User: Which surface of the target does this binder cover? The binder is a nanobody, and the target is plant TOM20, a mitochondrial import receptor subunit.

The target sequence: MDGMPTNDIDRQFFFEAALMTAEATYAKNPLDADNLTRWGGALLELSQFQQGPNCIKMVEDSISKLEEALEVNPRKHDTLWCLGNAYTSHAFLTPDHEVAKTYFRKASQYFQRAVEETARWPSDQLLA

The starting nanobody: EVQLVESGGGLVQAGGSLRLSCVASGITFGNGITAWYRQPPGNERDWVATIRSTKTVYADSVKGRFTVSRDNAKNTLYLQMNSLEPEDTATYYCWDGRNQIWGQGTLVTVSS

A model of the two together, with the target as the first chain:
């Protein structure tokens, strides 16, 4: 059984399946911070296969799920890392420079928080 | 000291009603995310209902029968349980997301 696939077609299928699993798990327990993080991470990965407005929408959906995970568990380091990545992606997709700067600031803040929590908590193998 | 204390559990006949309370001390619920879970005997803890700000969400198995509410002046989370069924028999737990704490639980037994 393969772990993380390496080609684009297989990676896309892998994360689409992860989305379906995350949605089903959410229906049973909407307060599962690990599931919310996997869901947001999968959305961010799949955004790389999208074009134009669909890409930005998927990045925004990723941020929404990851922020929901932090409401459930505010100290979750893998969620903080993924939020840093998601806001970085959002900033690069934002043509308004003033708005993009706010997204870069948020990304930096999340990365700094993730570093603090990683030093206090062992690394999680589910990094997105 | 920070804690959540549930009360209101007991024995009730099928079709009956109970109201559970969860009083927080040392913290305030405010508009944060809080929830009820239940653990049937010999089973895992299941999510029942969530309240966040003014929005409530319910597990399918309890929709239309259970109502979660919060009285911030009393710092108390409530679960009104109507039309109880034997399958609702469980220990009910209050949970607060901001502080990541659980209450001690209150036992609800629904007899046939």
């Amino acid at each position: 059984m393969d772990g993380m696939p390496t080609n684009d077609i297989d990676r896309q299928f892998f994360f689409e399946a992860a989305l379906m699993t995350a949605e089903a798990t959410y229906a049973k327990n909407p307060l599962d911070a690990d599931n919310l993080t996997r869901w947001g991470g999968a959305l961010l990965e799949l955004s790389q296969f999208q074009q134009g407005p669909n890409c930005i929408k998927m990045v925004e959906d990723s941020i929404s799920k990851l922020e929901e995970a932090l409401e459930v568990n505010p100290r979750k380091h893998d969620t903080l890392w993924c939020l840093g990545n998601a806001y970085t992606s959002h900033a690069f997709l934002t043509p308004d420079h003033e708005v993009a700067k706010t997204y870069f600031r948020k990304a930096s803040q999340y990365f700094q928080r993730a570093v603090e929590e990683t030093a206090r908590w062992p690394s999680d193998q589910l990094l997105a | 000291e920070v804690q959540l204390v549930e009360s209101g559990g007991g024995l009730v006949q099928a079709g009956g009603s109970l109201r559970l309370s969860c009083v927080a001390s040392g913290i305030t619920f405010g508009n944060g995310i809080t929830a009820w879970y239940r653990q049937p005997p010999g089973n895992e803890r299941d999510w029942v209902a969530t309240i966040r700000s003014t929005k409530t969400v319910y597990a399918d198995s309890v929709k239309g029968r259970f109502t979660v509410s919060r009285d911030n002046a009393k710092n108390t989370l409530y679960l009104q349980m109507n039309s109880l069924e034997p399958e609702d028999t469980a220990t009910y737990y209050c949970w607060d997301g901001r502080n990541q704490i659980w209450g001690q639980g209150t036992l609800v037994t629904v007899s046939s």

Advisor: It covers two neighbouring loops and the helix ends leading into them. One stretch of the target runs from Lys28 through Asn29, Pro30 and Leu31; the other includes the helical Glu68, Glu71 and Val72, then the loop residues Asn73 and Pro74. All structures and binding effects here are computed, and only experiments could confirm them.

User: How does the starting nanobody meet that surface?

Advisor: Numbering sequentially, without an antibody scheme, its Ile33, Tyr37, Thr50 and Trp95 gather around the target's Leu31, with Trp95 also reaching Val72. In the framework, Tyr37 hydrogen-bonds to Asn29, and Trp47 rests against Asn29 and Pro30. Arg52 forms salt bridges with Glu68 and Glu71, while Gln100 lies against Asn73 and hydrogen-bonds to the backbone of Val72. Each mutant is compared with the template, the best design so far.

User: What happens with I33G, R52K and W95F together?

Advisor: This mutant ranks lower, and the model cannot place it reliably. Ile33 in CDR1 and Trp95 in CDR3 both shrink, plausibly leaving the target's Leu31 less covered. Lysine keeps the charge of Arg52 in CDR2 but lacks its broad guanidinium group for pairing with glutamates. Any of these could be responsible.

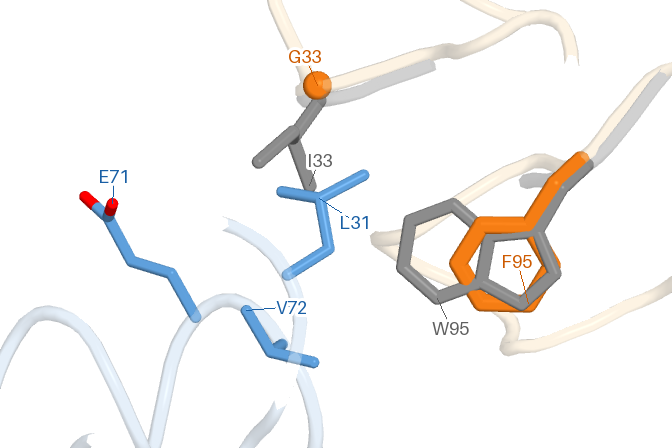
W95F and I33G overlaid on the template's pose near Leu31, Glu71 and Val72, with old side chains gray, new ones orange and target residues blue. In every panel, a dashed line is a polar contact in that particular model; a bond that most other predictions lack is treated as absent in the text.

User: And I33R, T50L and G97L?

Advisor: They are expected to hurt, and no dependable binding arrangement emerges. Arginine brings charge to a position facing the target's nonpolar Leu31, and the leucines add bulk at Thr50 in CDR2 and Gly97 in CDR3, which only grazes Val72 and Pro74. Their effects cannot be separated.

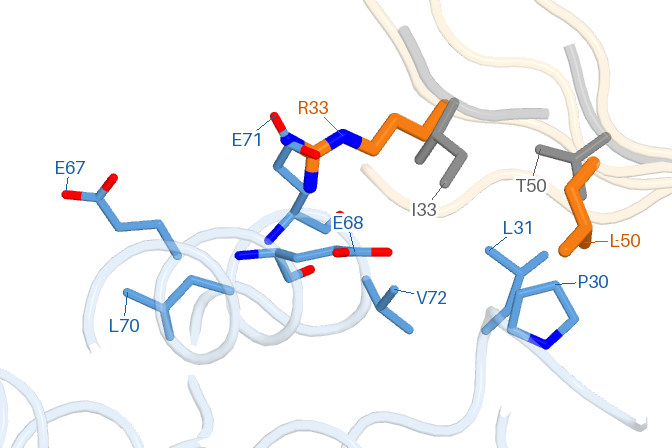
I33R and T50L overlaid on the template's pose near the target's Pro30, Leu31, Glu71 and Val72.

User: How about I33F, A35P and Q100Y?

Advisor: The mutant is less likely to bind, by the model, and its placement is uncertain. Phenylalanine enlarges a contact with the target's Leu31, and proline removes a backbone NH at Ala35, a CDR1 residue just brushing that leucine. Tyrosine replaces the CDR3 glutamine that hydrogen-bonds to Val72. Each is a possible cost.

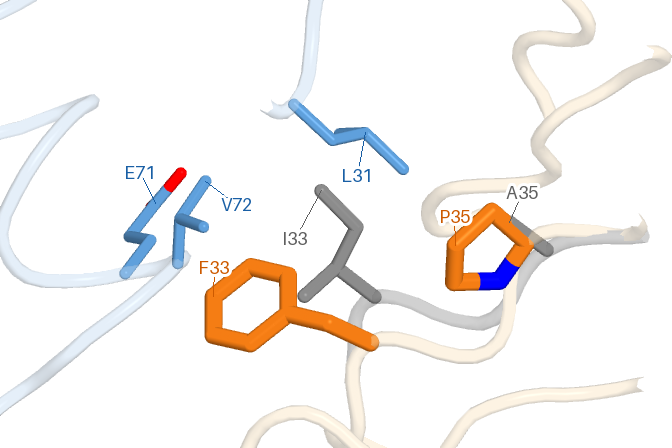
I33F and A35P overlaid on the template's pose beside the target's Leu31, Glu71 and Val72.

User: What does T50V do?

Advisor: It ranks about the same, so the template stays. Valine has threonine's shape without the hydroxyl and still meets the target's Leu31. Trp47 gains a hydrogen bond to the backbone of Lys28, and Arg52 settles against Glu68. However, Tyr37 loses its hydrogen bond to Asn29, Trp95 leaves Leu31 and Gln100 leaves Asn73. These shifts seem to cancel.

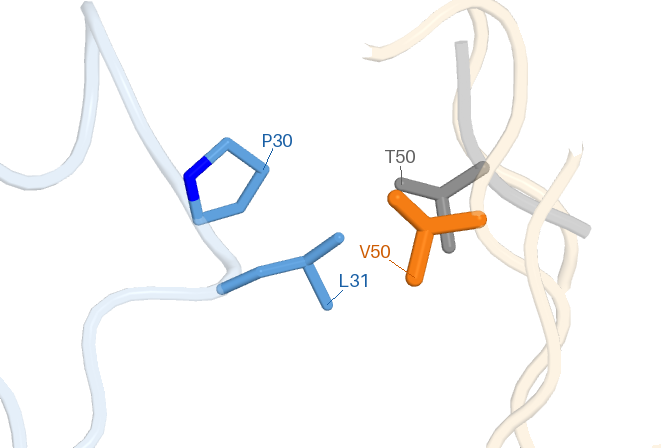
T50V beside the target's Pro30 and Leu31.

User: What about R98P?

Advisor: It ranks higher and becomes the template. Arg98 in CDR3 only skims the target's Pro74, and proline lightly touches both Val72 and Pro74. Such faint contacts explain little, though proline's ring may steady the loop in a suitable shape.

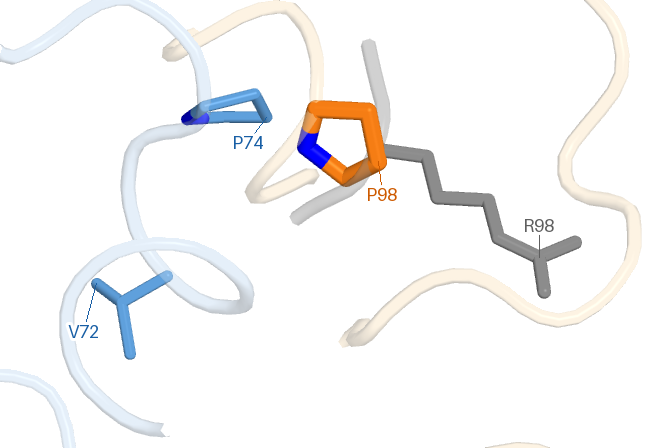
R98P near the target's Val72 and Pro74.

User: And G97V on that template?

Advisor: It is expected to hurt a lot. Gly97 sits just against the target's Val72 and Pro74, and with valine the model finds no trustworthy fit. A branched side chain may lack room here, or CDR3 may need backbone angles that valine resists.

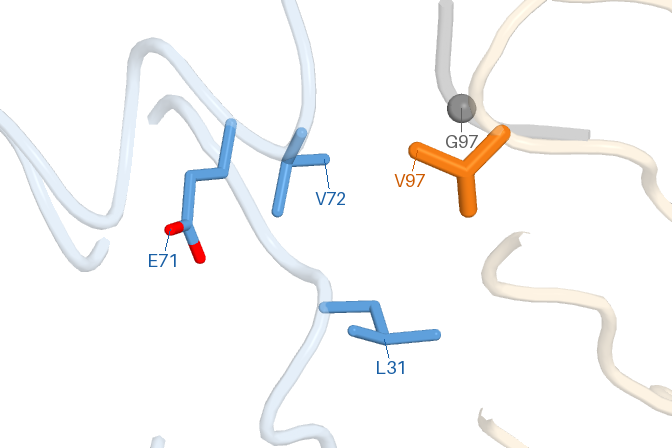
G97V with the target's Leu31, Glu71 and Val72.

User: How do T54G, G97A and P98Y fare?

Advisor: Together they rank lower. Position 54 in CDR2 has no lasting target contact either way. Ala97 presses on the target's Val72 more fully than glycine does, while Tyr98 only brushes Pro74 and loses proline's touch on Val72. So a methyl group can fit at 97, but the source of the decline is unresolved.

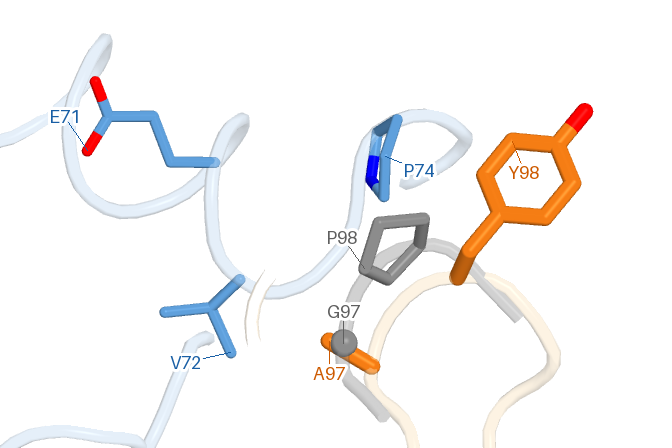
G97A and P98Y near the target's Glu71, Val72 and Pro74.

User: What about T50A, R52L and G97L?

Advisor: By the model, this mutant is much less likely to bind, with no well-defined complex. Alanine offers the target's Leu31 less surface, and leucine cannot replace the template's salt bridge between Arg52 and Glu71. Leu97 adds bulk where valine already fares poorly. All may contribute.

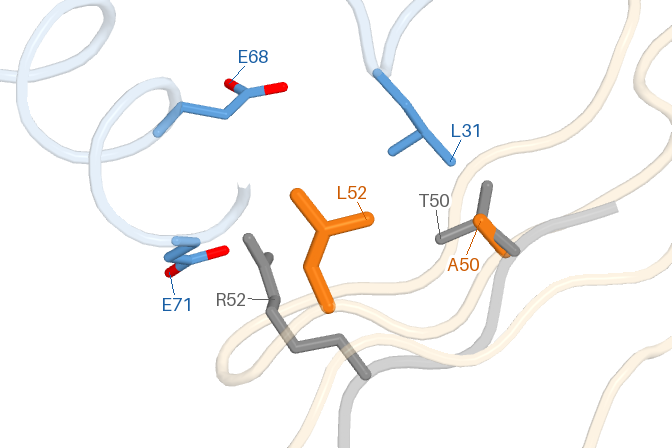
R52L and T50A facing the target's Leu31, Glu68 and Glu71.

User: And T50S, P98F and Q100Y?

Advisor: The mutant ranks far lower and cannot be positioned with confidence. Serine trims a methyl group beside the target's Leu31, phenylalanine removes proline's constraint near Pro74, and tyrosine replaces the glutamine holding Val72 and Asn73. No single substitution can be blamed from this result.

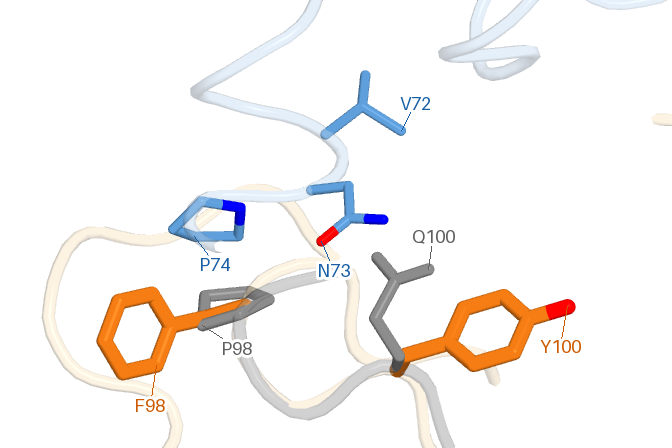
Q100Y and P98F overlaid on the template's pose near the target's Val72, Asn73 and Pro74.

User: What does I33F do alone?

Advisor: It is expected to hurt badly. In this template, Ile33 nestles among the target's Leu31, Glu71 and Val72; with phenylalanine, no reliable arrangement is found. The rigid ring is probably too large for that space.

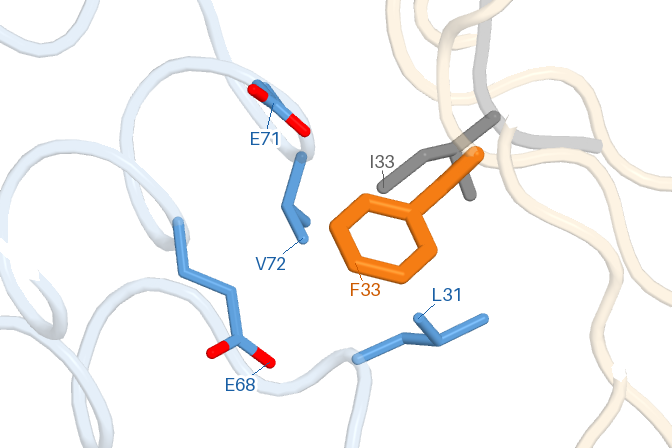
I33F among the target's Leu31, Glu68, Glu71 and Val72.

User: And W95N?

Advisor: That ranks far lower, leaving the binder's position unresolved. Trp95 spans the target's Leu31 and Val72, linking the two stretches of the site. Small, polar asparagine presumably cannot cover those nonpolar side chains as the broad indole ring does.

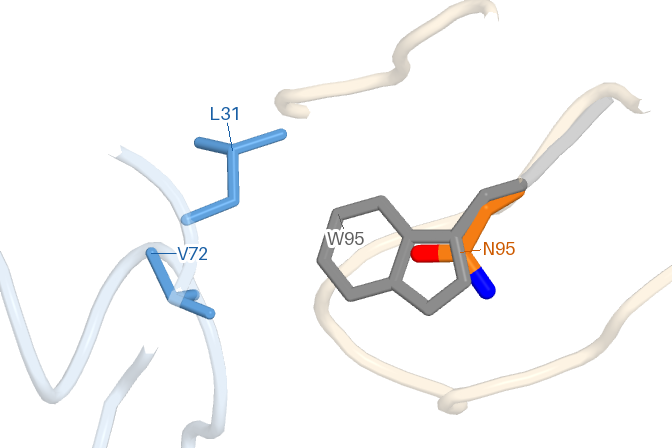
W95N overlaid on the template's pose beside the target's Leu31 and Val72.

User: How does P98F do by itself?

Advisor: It makes the nanobody much less likely to bind, by the model, and no convincing fit remains. Pro98 has only light contact with the target's Val72 and Pro74, so loop shape may matter more. Size alone is an incomplete explanation, since designs with arginine or tyrosine here still dock.

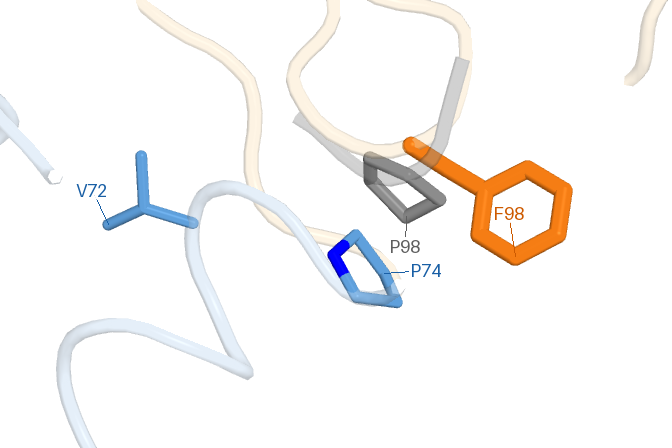
P98F near the target's Val72 and Pro74.

User: What about I33P, T50Y and V57K?

Advisor: This combination is expected to help, and it becomes the template. Pro33 keeps isoleucine's contacts with the target's Leu31, Glu71 and Val72. Tyr50 retains Leu31 and extends to Pro30, an aromatic ring being a good partner for proline. In CDR2, Lys57 just reaches the target's Tyr26, where valine has no stable contact. Wider coverage may explain the gain, but the credit belongs to the set.

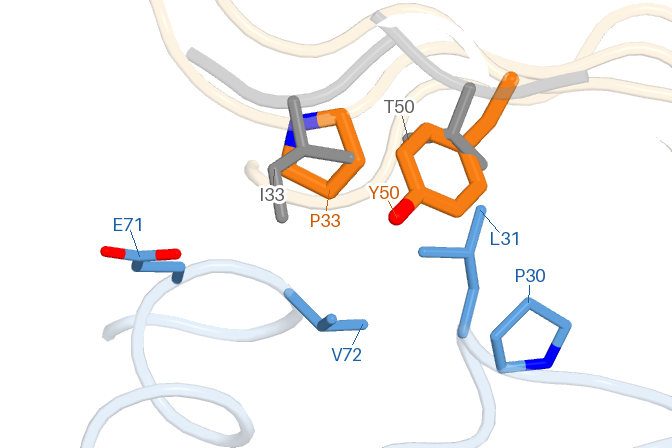
I33P and T50Y against the target's Pro30, Leu31, Glu71 and Val72.

User: What does G97V do in this background?

Advisor: Again it ranks far lower. Gly97 grazes the target's Val72, and valine leaves the complex poorly defined. The same result on both templates suggests a local limit on space or backbone shape.

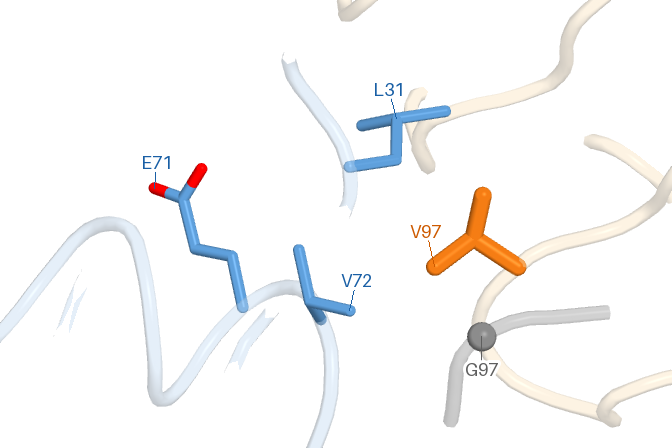
G97V near the target's Leu31, Glu71 and Val72.

User: And R52Y?

Advisor: It is expected to hurt greatly. Tyrosine still lies against the target's Glu71, but the salt bridge is gone, and the binder's Trp47 loses contact with Asn29. Merely touching this acidic helix seems a poor replacement for matching its charge.

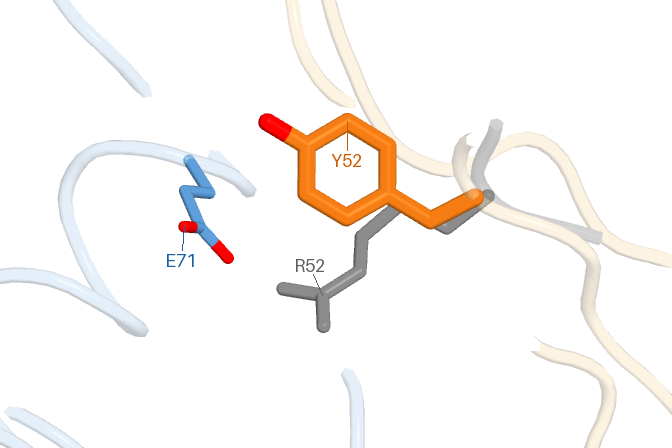
R52Y beside the target's Glu71.

User: How about P33L?

Advisor: The mutant ranks lower. Leucine keeps the target's Leu31 and Val72 but loses proline's contact with Glu71. Its nonpolar character suits the site, yet the compact ring may fit better or hold CDR1 more firmly.

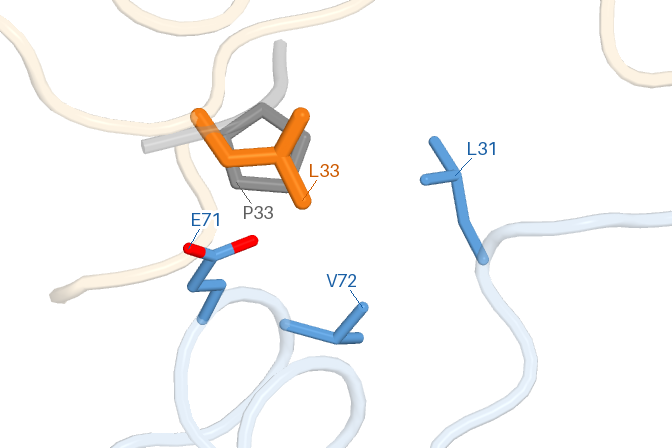
P33L among the target's Leu31, Glu71 and Val72.

User: And P33R?

Advisor: By the model, it is far less likely to bind, with no credible placement. Although the target's Glu71 is nearby, Pro33 also sits against Leu31 and Val72. A long, charged side chain probably fits badly in that snug, largely nonpolar spot.

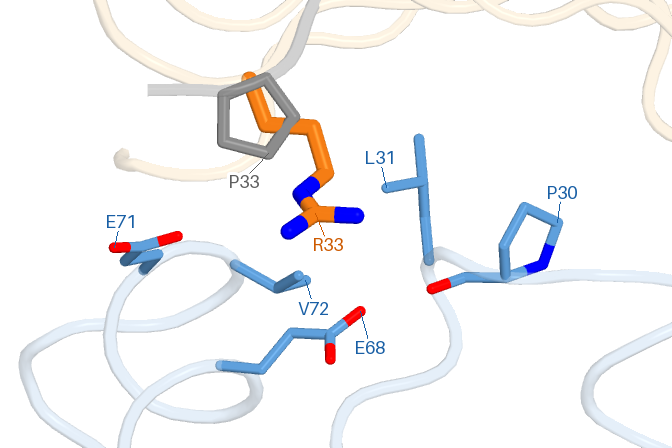
P33R overlaid on the template's pose near the target's Leu31, Glu68, Glu71 and Val72.

User: What happens with G32Y, R52L and P98R?

Advisor: They rank far lower, and the docking becomes unreliable. Tyrosine adds bulk at Gly32, a CDR1 position without persistent target contact. Leu52 removes the salt bridge to Glu71, and Arg98 undoes the proline lying lightly against Glu71, Val72 and Pro74. The latter substitutions fit earlier declines, while G32Y cannot be judged separately.

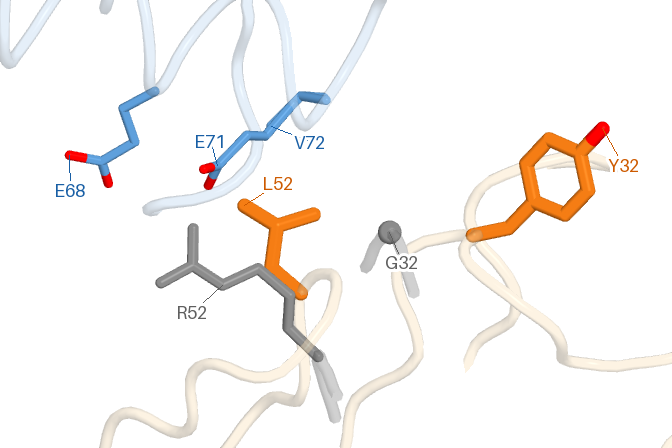
R52L and G32Y near the target's Glu68, Glu71 and Val72.

User: What about N99G?

Advisor: It ranks higher and is carried forward as the template. Neither asparagine nor glycine at this CDR3 position keeps contact with the target, so contacts do not explain the gain. Glycine may ease the turn between the binder's Pro98 and Gln100.

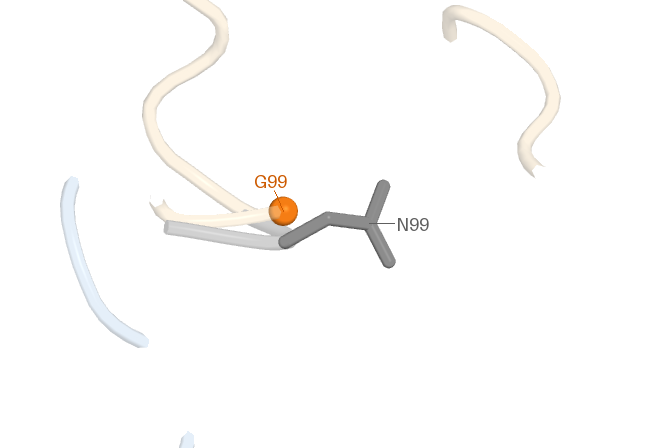
N99G, with no target residue close enough to be drawn.

User: Which design comes out best overall?

Advisor: The one carrying I33P, T50Y, V57K, R98P and N99G. It ranks far higher than the start, though its predicted interface is only moderately confident.

Its sequence: EVQLVESGGGLVQAGGSLRLSCVASGITFGNGPTAWYRQPPGNERDWVAYIRSTKTKYADSVKGRFTVSRDNAKNTLYLQMNSLEPEDTATYYCWDGPGQIWGQGTLVTVSS

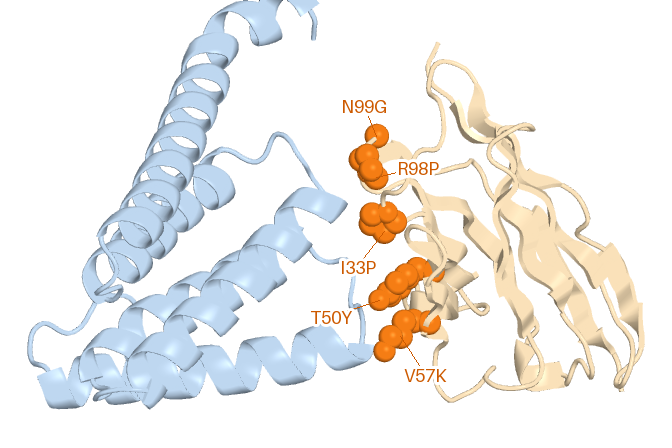
The whole final complex, with the target pale blue, the binder pale orange and side chains that differ from the start as orange spheres.

User: So what does this target want from a binder?

Advisor: The predictions favor close, nonpolar coverage of the target's Pro30, Leu31 and Val72, with polar partners around the edge. On the binder, that means a compact residue at 33, with proline preferred to leucine, and a broad tryptophan at 95. Tyr50 covers Pro30 and Leu31, although its benefit is seen only alongside Pro33 and Lys57.

At the edge, they favor a positive Arg52 facing the target's Glu68 and Glu71. The best design also retains Trp47 against Pro30 and the hydrogen bonds from Tyr37 to Asn29 and from Gln100 to the Val72 backbone, though none of these is tested alone. In CDR3, Gly97, Pro98 and Gly99 are preferred, probably largely for loop shape.

The predictions argue against phenylalanine or arginine at 33, losing the charge at 52, a small polar residue at 95, valine at 97 and phenylalanine at 98.